# Shaping a nanobody against a mycobacterial Ryr domain protein

The target is a ryanodine receptor Ryr domain-containing protein from Mycobacteriaceae.

Target sequence: MWSGPVEPIAQAIHERWRSAQIAAGKPAPSWQELDESRRESSRDQARDIPAKLRAVGCDIAPLDRTRANDFAFADEEVERLASAEHARWVRERTADGWTPGDKDAARKTTPYLVPFEELPAEIADYDRDAVREIPRLLASVGLRVVRGRTPTLAP

Starting nanobody, numbered sequentially: QVQLQESGGGLVQPGGSLRLSCAASGFTYEVHEDSWVRQAPGEGREWVSYITDYGDDIYYADSVKGRFTIARDNVKNTLYLLMDSLKSDDTAVYYCARSPPLMYRVVNPSVEIVWGQGTQVTVSS

Co-folded model of the target and the binder:
Amino acid sequence: MWSGPVEPIAQAIHERWRSAQIAAGKPAPSWQELDESRRESSRDQARDIPAKLRAVGCDIAPLDRTRANDFAFADEEVERLASAEHARWVRERTADGWTPGDKDAARKTTPYLVPFEELPAEIADYDRDAVREIPRLLASVGLRVVRGRTPTLAP
Amino acid sequence: QVQLQESGGGLVQPGGSLRLSCAASGFTYEVHEDSWVRQAPGEGREWVSYITDYGDDIYYADSVKGRFTIARDNVKNTLYLLMDSLKSDDTAVYYCARSPPLMYRVVNPSVEIVWGQGTQVTVSS
Repeated sequence: MWSGPVEPIAQAIHERWRSAQIAAGKPAPSWQELDESRRESSRDQARDIPAKLRAVGCDIAPLDRTRANDFAFADEEVERLASAEHARWVRERTADGWTPGDKDAARKTTPYLVPFEELPAEIADYDRDAVREIPRLLASVGLRVVRGRTPTLAP
Repeated sequence: QVQLQESGGGLVQPGGSLRLSCAASGFTYEVHEDSWVRQAPGEGREWVSYITDYGDDIYYADSVKGRFTIARDNVKNTLYLLMDSLKSDDTAVYYCARSPPLMYRVVNPSVEIVWGQGTQVTVSS
């Protein structure tokens, strides 16, 4: 299904953040100004999108500009995907040597190495928002979310 | 509403050091991203340093890398910028800014950025 555009999706993840900062009057680093570890983090997010979609019976297809692109996840799907995104982040942090503790980047400790259901509601809402934005993110690179497999012979 | 106030600016000779502080009050977000931005006379704003949500990643503009250090004290709700080996090109008004966390996500369309008032740093021979 997907062996394609990890780099464009990863850049789109960063550029959506950067564009919001700039629109609010705050300069922000370009893709090229990021450290390689930060760019790789965005690539990991991009690589995980197809697995997330398959987990809820969805897939990726080319954007069809002759049809409305109004896909939205059901609330139950948002919960599942947000939990999966947090789990991905926990694995990434753990593999990078992070351990539980007060926020401290120099010591690599964070209080959020906990199951999704134990996160403060504000933190969990950020994961939910990230999931809800997947359709718009994909649209920005010419892709869309579809449910199930797309028949090759159907209109 | 969150309010940010910078302090610690001043006049310093080339090669000198300064420590800027940014005190936050009216704190409302569980997590946030903090940054330093500077503006030299007649120039646009230039980002200097970020500390991302969770305190996970710290990064610097190439022009200050190795000389400046960002730090955050979540107990005092204060952001710092430790500036060493200052150059005349570092002369600017320095602002702190706080935004909602976007670390592992797409953009939240309701992003609201809080700015401090600015503190002047002057490096002159």

All structures and binding effects here are computed predictions, and experiments might show something different.

## The CDR3 loop

Problem: In the binder's CDR3, S99 grazes target Q21 and K26, and L102 rests against target W17. What do S99K and L102I do?

Solution: They bring a large predicted loss, so the starting design remains the parent. No reliable pose emerges. A lysine near target K26 may be repelled, but either edit could be responsible.

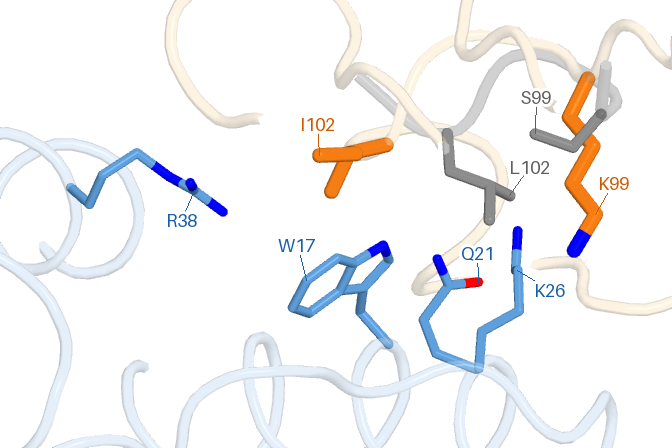
S99K and L102I near target W17, Q21 and K26, with old side chains gray, new ones orange and target residues blue. Throughout, dashed lines are the polar contacts of just the one model drawn; the text goes by what most predictions agree on, which may be fewer bonds.

Problem: Binder P101 lies against target Y126, and binder R105 against target A130. What follows from P101A with R105G?

Solution: A predicted gain makes this mutant the parent. The pose shifts: A101 forms a backbone hydrogen bond to target Y126, and G105 skims target I13, R16 and W17. Removing a rigid ring and a long side chain may let the loop settle, though neither edit is tested alone.

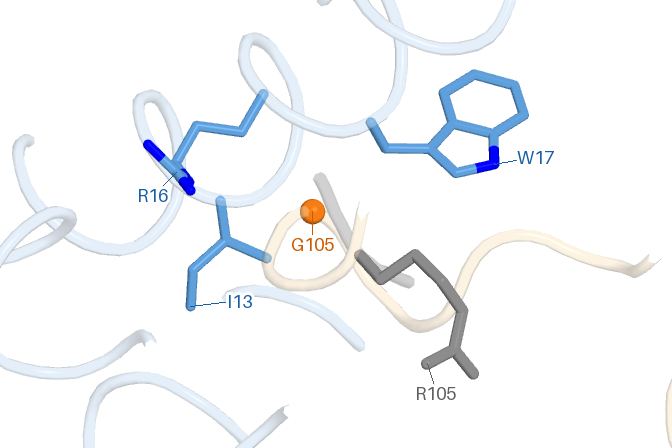
R105G near target I13, R16 and W17, with the old binder overlaid on the new pose.

Problem: Further along CDR3, P109 has no lasting target contact. How does P109F fare?

Solution: It gives a predicted loss and is dropped. F109 only brushes target D129, while binder Y104 leaves target Q45. The bulky ring probably disturbs the loop for little return.

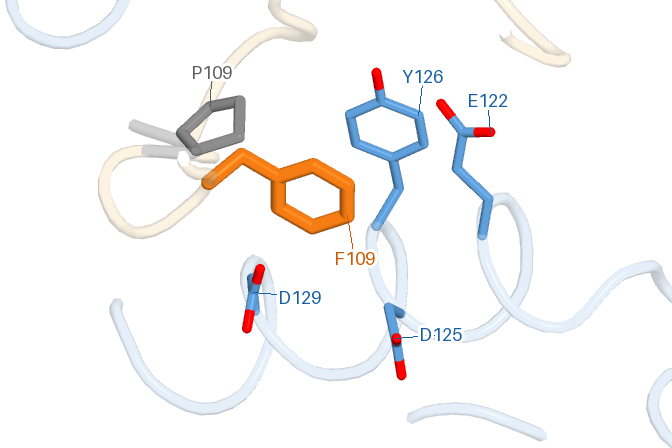
P109F near target Y126 and D129.

## CDR2 and its neighbours

Problem: CDR1's E30 hydrogen-bonds to target K103, Y112 and E122 and touches target P120 and I123. CDR2's Y54 lies against target W98 and K103 and bonds to target A105 and T110. What happens with E30D and Y54D?

Solution: The predicted loss is large, and the parent stays. D30 and D54 form salt bridges with target K103 and R93 respectively, but most of the old packing disappears. The new charge pairs apparently cannot replace it.

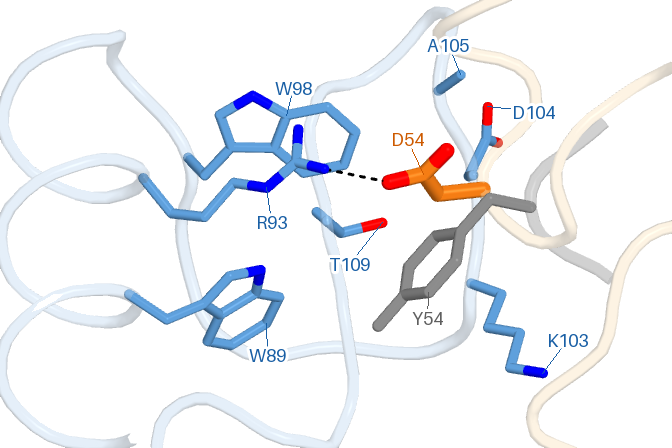
Y54D among target R93, W98 and K103.

Problem: CDR2's D57 forms a salt bridge with target R38. What does D57F do?

Solution: The mutant shows a predicted loss and is set aside. F57 meets target P29, but giving up the salt bridge with no replacement likely costs more.

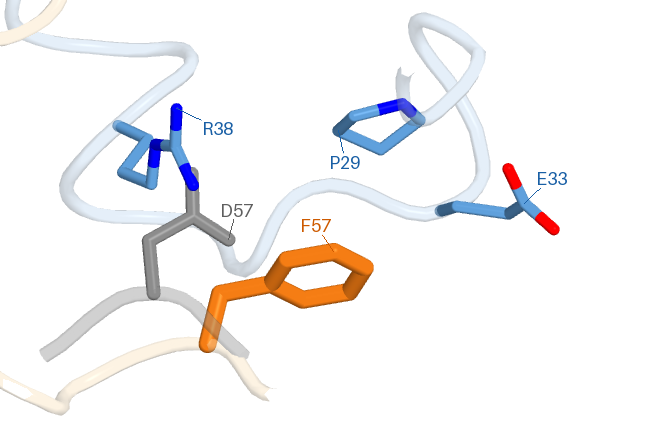
D57F near target P29 and R38.

Problem: CDR2's Y50 touches target P27 and hydrogen-bonds to its backbone, while binder P109 has no steady partner. What about Y50A with P109S?

Solution: Predicted binding is essentially unchanged, and the parent is kept. Neither new residue holds a contact. Contacts gained elsewhere, including binder E33 and Y59 with target R38, may offset the missing ring.

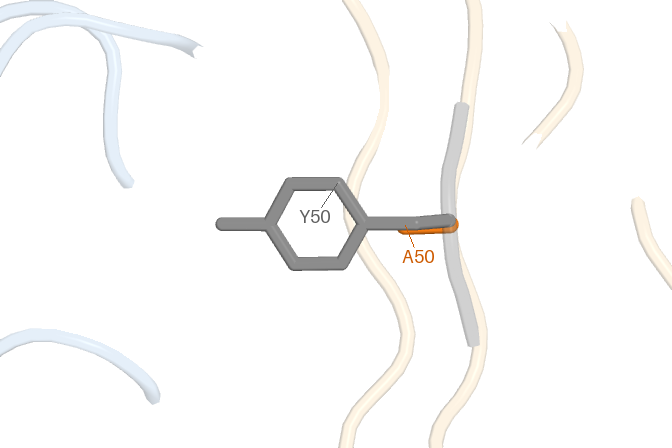
Y50A, with the old binder overlaid on the new pose and no target residue near enough to draw.

## CDR1 with the other loops

Problem: CDR1's E33 hydrogen-bonds to target Q21 and pairs with target K26. In CDR3, L102 touches target A20, and Y104 touches target Q45. Where do E33Q, L102G and Y104N lead?

Solution: They lead to a predicted loss and are discarded. The new residues merely graze target W17, Y126 and Q45, respectively. Lost charge and thinner packing are both plausible causes.

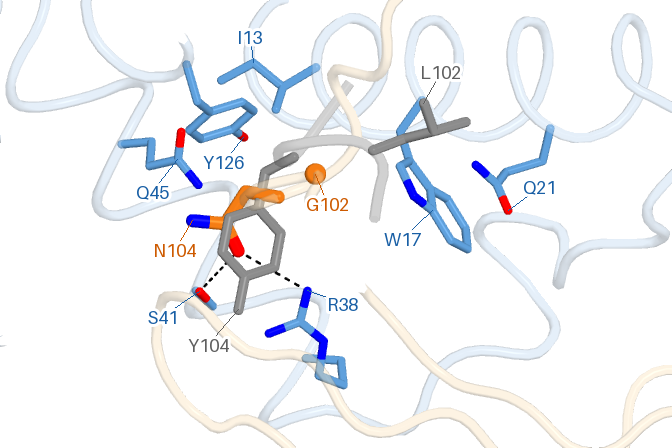
L102G and Y104N near target W17, Q45 and Y126.

Problem: Binder E33 and Y104 have those same partners, and CDR3's I113 brushes target A24. How do E33T, Y104W and I113V compare?

Solution: A large predicted loss leaves the parent in place. The mutant has no dependable pose, so contacts cannot explain it, although threonine could not keep the salt bridge to target K26.

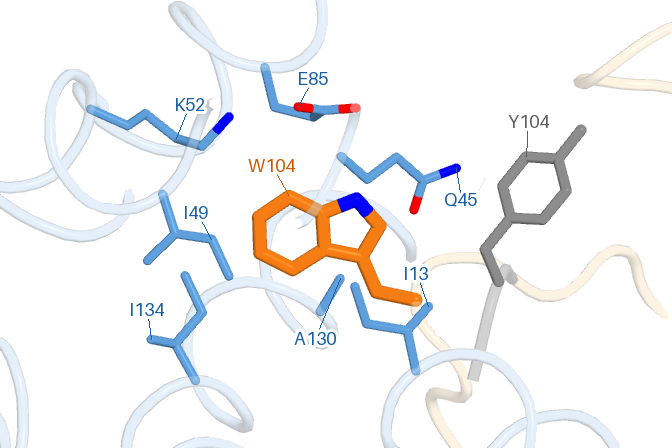
Y104W near target Q45, E85 and A130.

Problem: CDR1's Y29 lightly touches target E122, while CDR2's D53 and D57 pair with target K103 and R38. What comes of Y29L, D53E and D57E?

Solution: The result is a predicted loss, and none is kept. Both salt bridges survive, and L29 still grazes target E122. Binder E30 loses target I123, but the contacts offer no clear cause.

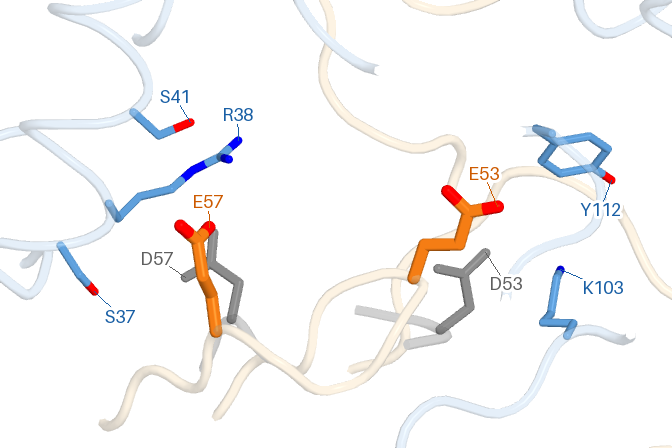
D53E and D57E near target K103 and R38, with the old binder overlaid on the new pose.

Problem: CDR1's H32 has no steady contact, binder E33 holds target Q21 and K26, and binder Y54 bonds to target T110. What do H32S, E33L and Y54F do together?

Solution: This mutant is dropped after a large predicted loss. Its pose is uncertain, so blaming the missing carboxylate or hydroxyl remains a guess.

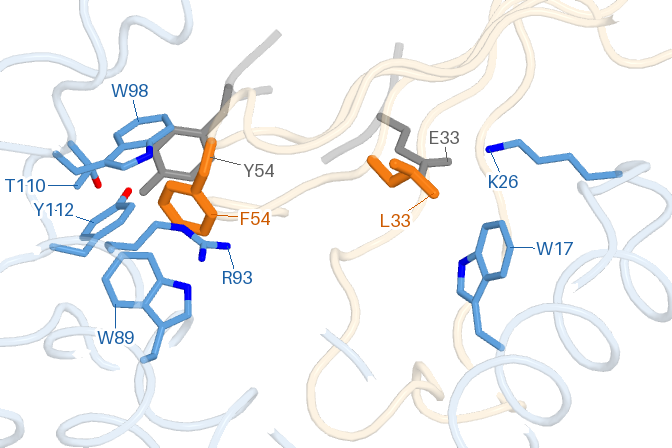
E33L and Y54F with target K26, W98 and T110.

## Around the CDR2 turn

Problem: Binder G55 sits in CDR2 without a stable target contact. What is the effect of G55D?

Solution: It produces a predicted loss, so the parent stands. D55 forms salt bridges with target R38 and R93, but neighbouring binder Y54 loses target W98, K103 and T110. An extra acid beside binder D53, D56 and D57 may overload the turn with negative charge.

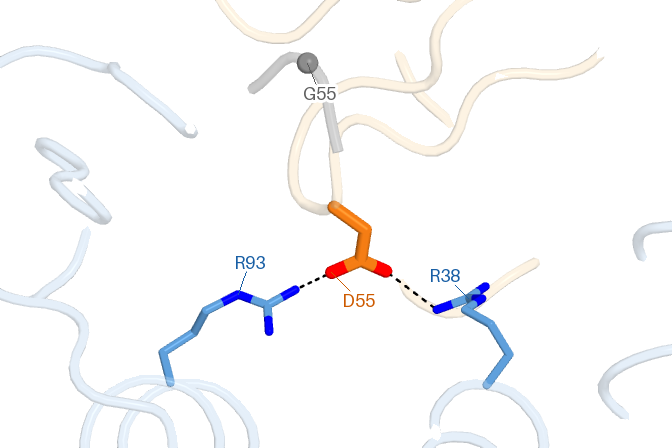
G55D with target R38 and R93, the old binder overlaid on the new pose.

Problem: Binder D57 pairs with target R38, while binder G55 and CDR3's N108 lack steady partners. What if G55D, D57F and N108R are combined?

Solution: Together they give a predicted gain and become the parent. In a shifted pose, D55 takes over the bridge to target R38, and F57 nestles against target W17, P29 and R38. R108 touches target D125 and Y126 and pairs with target D129. Moving the acid to position 55 plausibly frees position 57 for packing.

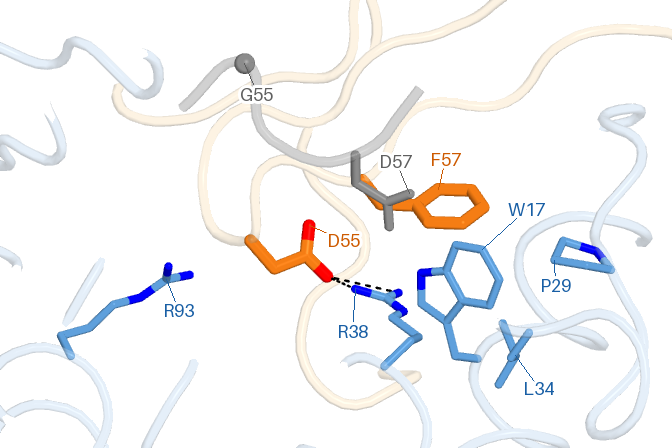
G55D and D57F among target W17, P29, R38 and R93.

## Across the three loops

Problem: In CDR1, E33 still holds target Q21 and K26, and S35 skims that lysine. How do E33L and S35G fare?

Solution: They yield a predicted loss and are left behind. Neither new residue keeps a contact, the pose moves, and binder E30 loses its hydrogen bonds to target K103 and Y112. E33 may help hold the binder in position, though it is never edited alone.

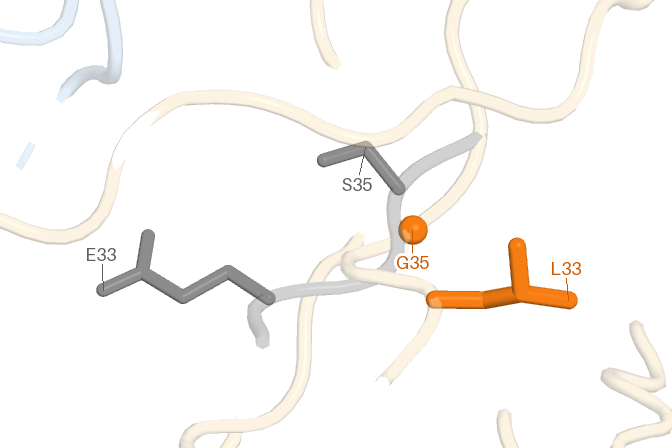
E33L and S35G, with the old binder overlaid on the new pose and no target residue within drawing range.

Problem: Binder R108 lies along target D125 and Y126 and forms a salt bridge with target D129. What does the reversal R108N do?

Solution: It delivers a predicted gain and is carried forward. N108 has no steady contact, but binder Y104 gains a backbone hydrogen bond to target R16 and contact with target D127. Arginine may have kept CDR3 from seating well. This also isolates G55D and D57F: each is a predicted loss alone, yet the pair is a predicted gain.

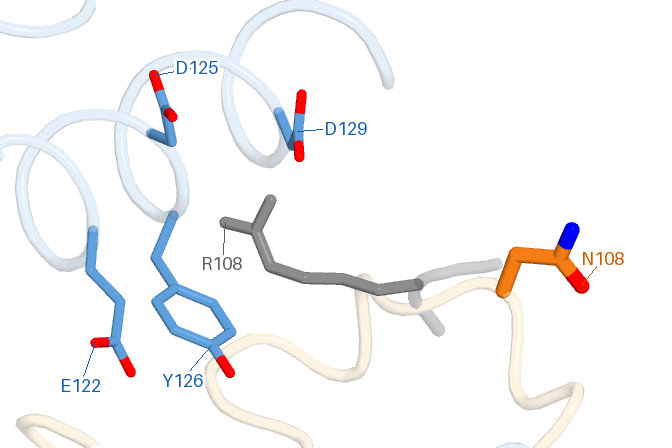
R108N near target D125, Y126 and D129.

Problem: Binder Y50 lies against target Q21, K26 and P27, bonding to the proline's backbone. Binder D55 pairs with target R38, and binder L102 touches target A20 and Q21. What follows from Y50F, D55F and L102F?

Solution: A large predicted loss follows, and the parent is retained. No trustworthy pose is found. Removing the acid that supports F57 is a plausible cause, as is crowding at position 102.

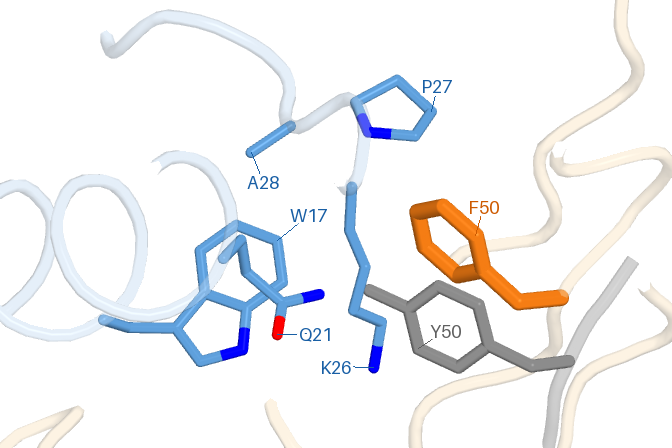
Y50F near target Q21, K26 and P27.

Problem: CDR1's Y29 now rests against target E122. What does Y29L do by itself?

Solution: It causes a large predicted loss and is not adopted. L29 still touches target E122, but the pose shifts, and binder E30, Y50 and D53 lose packing against target E122, Q21 and K103, respectively. Tyrosine may brace CDR1, which could also explain the earlier mutant containing Y29L.

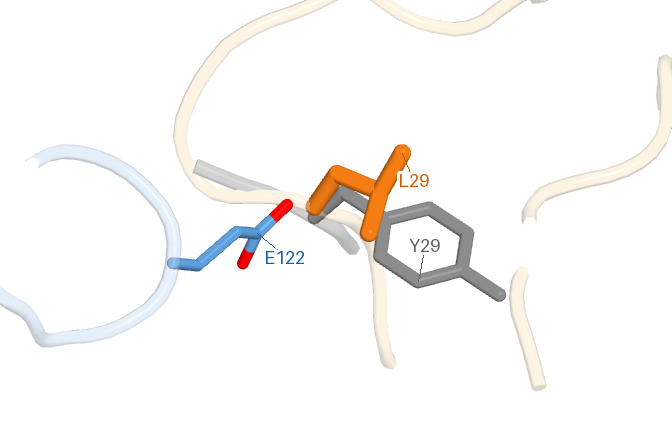
Y29L beside target E122.

## The whole interface

The best design carries G55D, D57F, P101A and R105G, a large predicted gain over the start, and its interface is modelled with confidence.

Final sequence: QVQLQESGGGLVQPGGSLRLSCAASGFTYEVHEDSWVRQAPGEGREWVSYITDYDDFIYYADSVKGRFTIARDNVKNTLYLLMDSLKSDDTAVYYCARSPALMYGVVNPSVEIVWGQGTQVTVSS

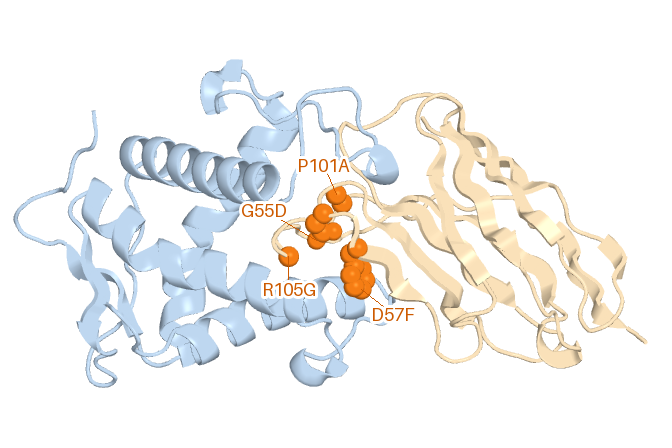
The final complex, with the target pale blue, the binder pale orange and side chains that differ from the start as orange spheres.

In CDR1, the predictions favor tyrosine at 29. Less certainly, since they are edited only in combinations, they favor glutamate at 30, reaching target Y112 and E122, and at 33, facing target Q21 and K26.

In CDR2, they favor acids at 53, 55 and 56 opposite target K103, R38 and R93. Phenylalanine at 57 suits target W17 and P29, provided binder D55 supplies the charge.

In CDR3, they favor small residues at 101 and 105 together, while retaining L102 against target A20 and Q21, and Y104 hydrogen-bonded to target E85 and D127.

The predictions argue against arginine at 108, phenylalanine at 109 and adding D55 while D57 remains. On this target, a new salt bridge appears to help only when the surrounding loop still fits.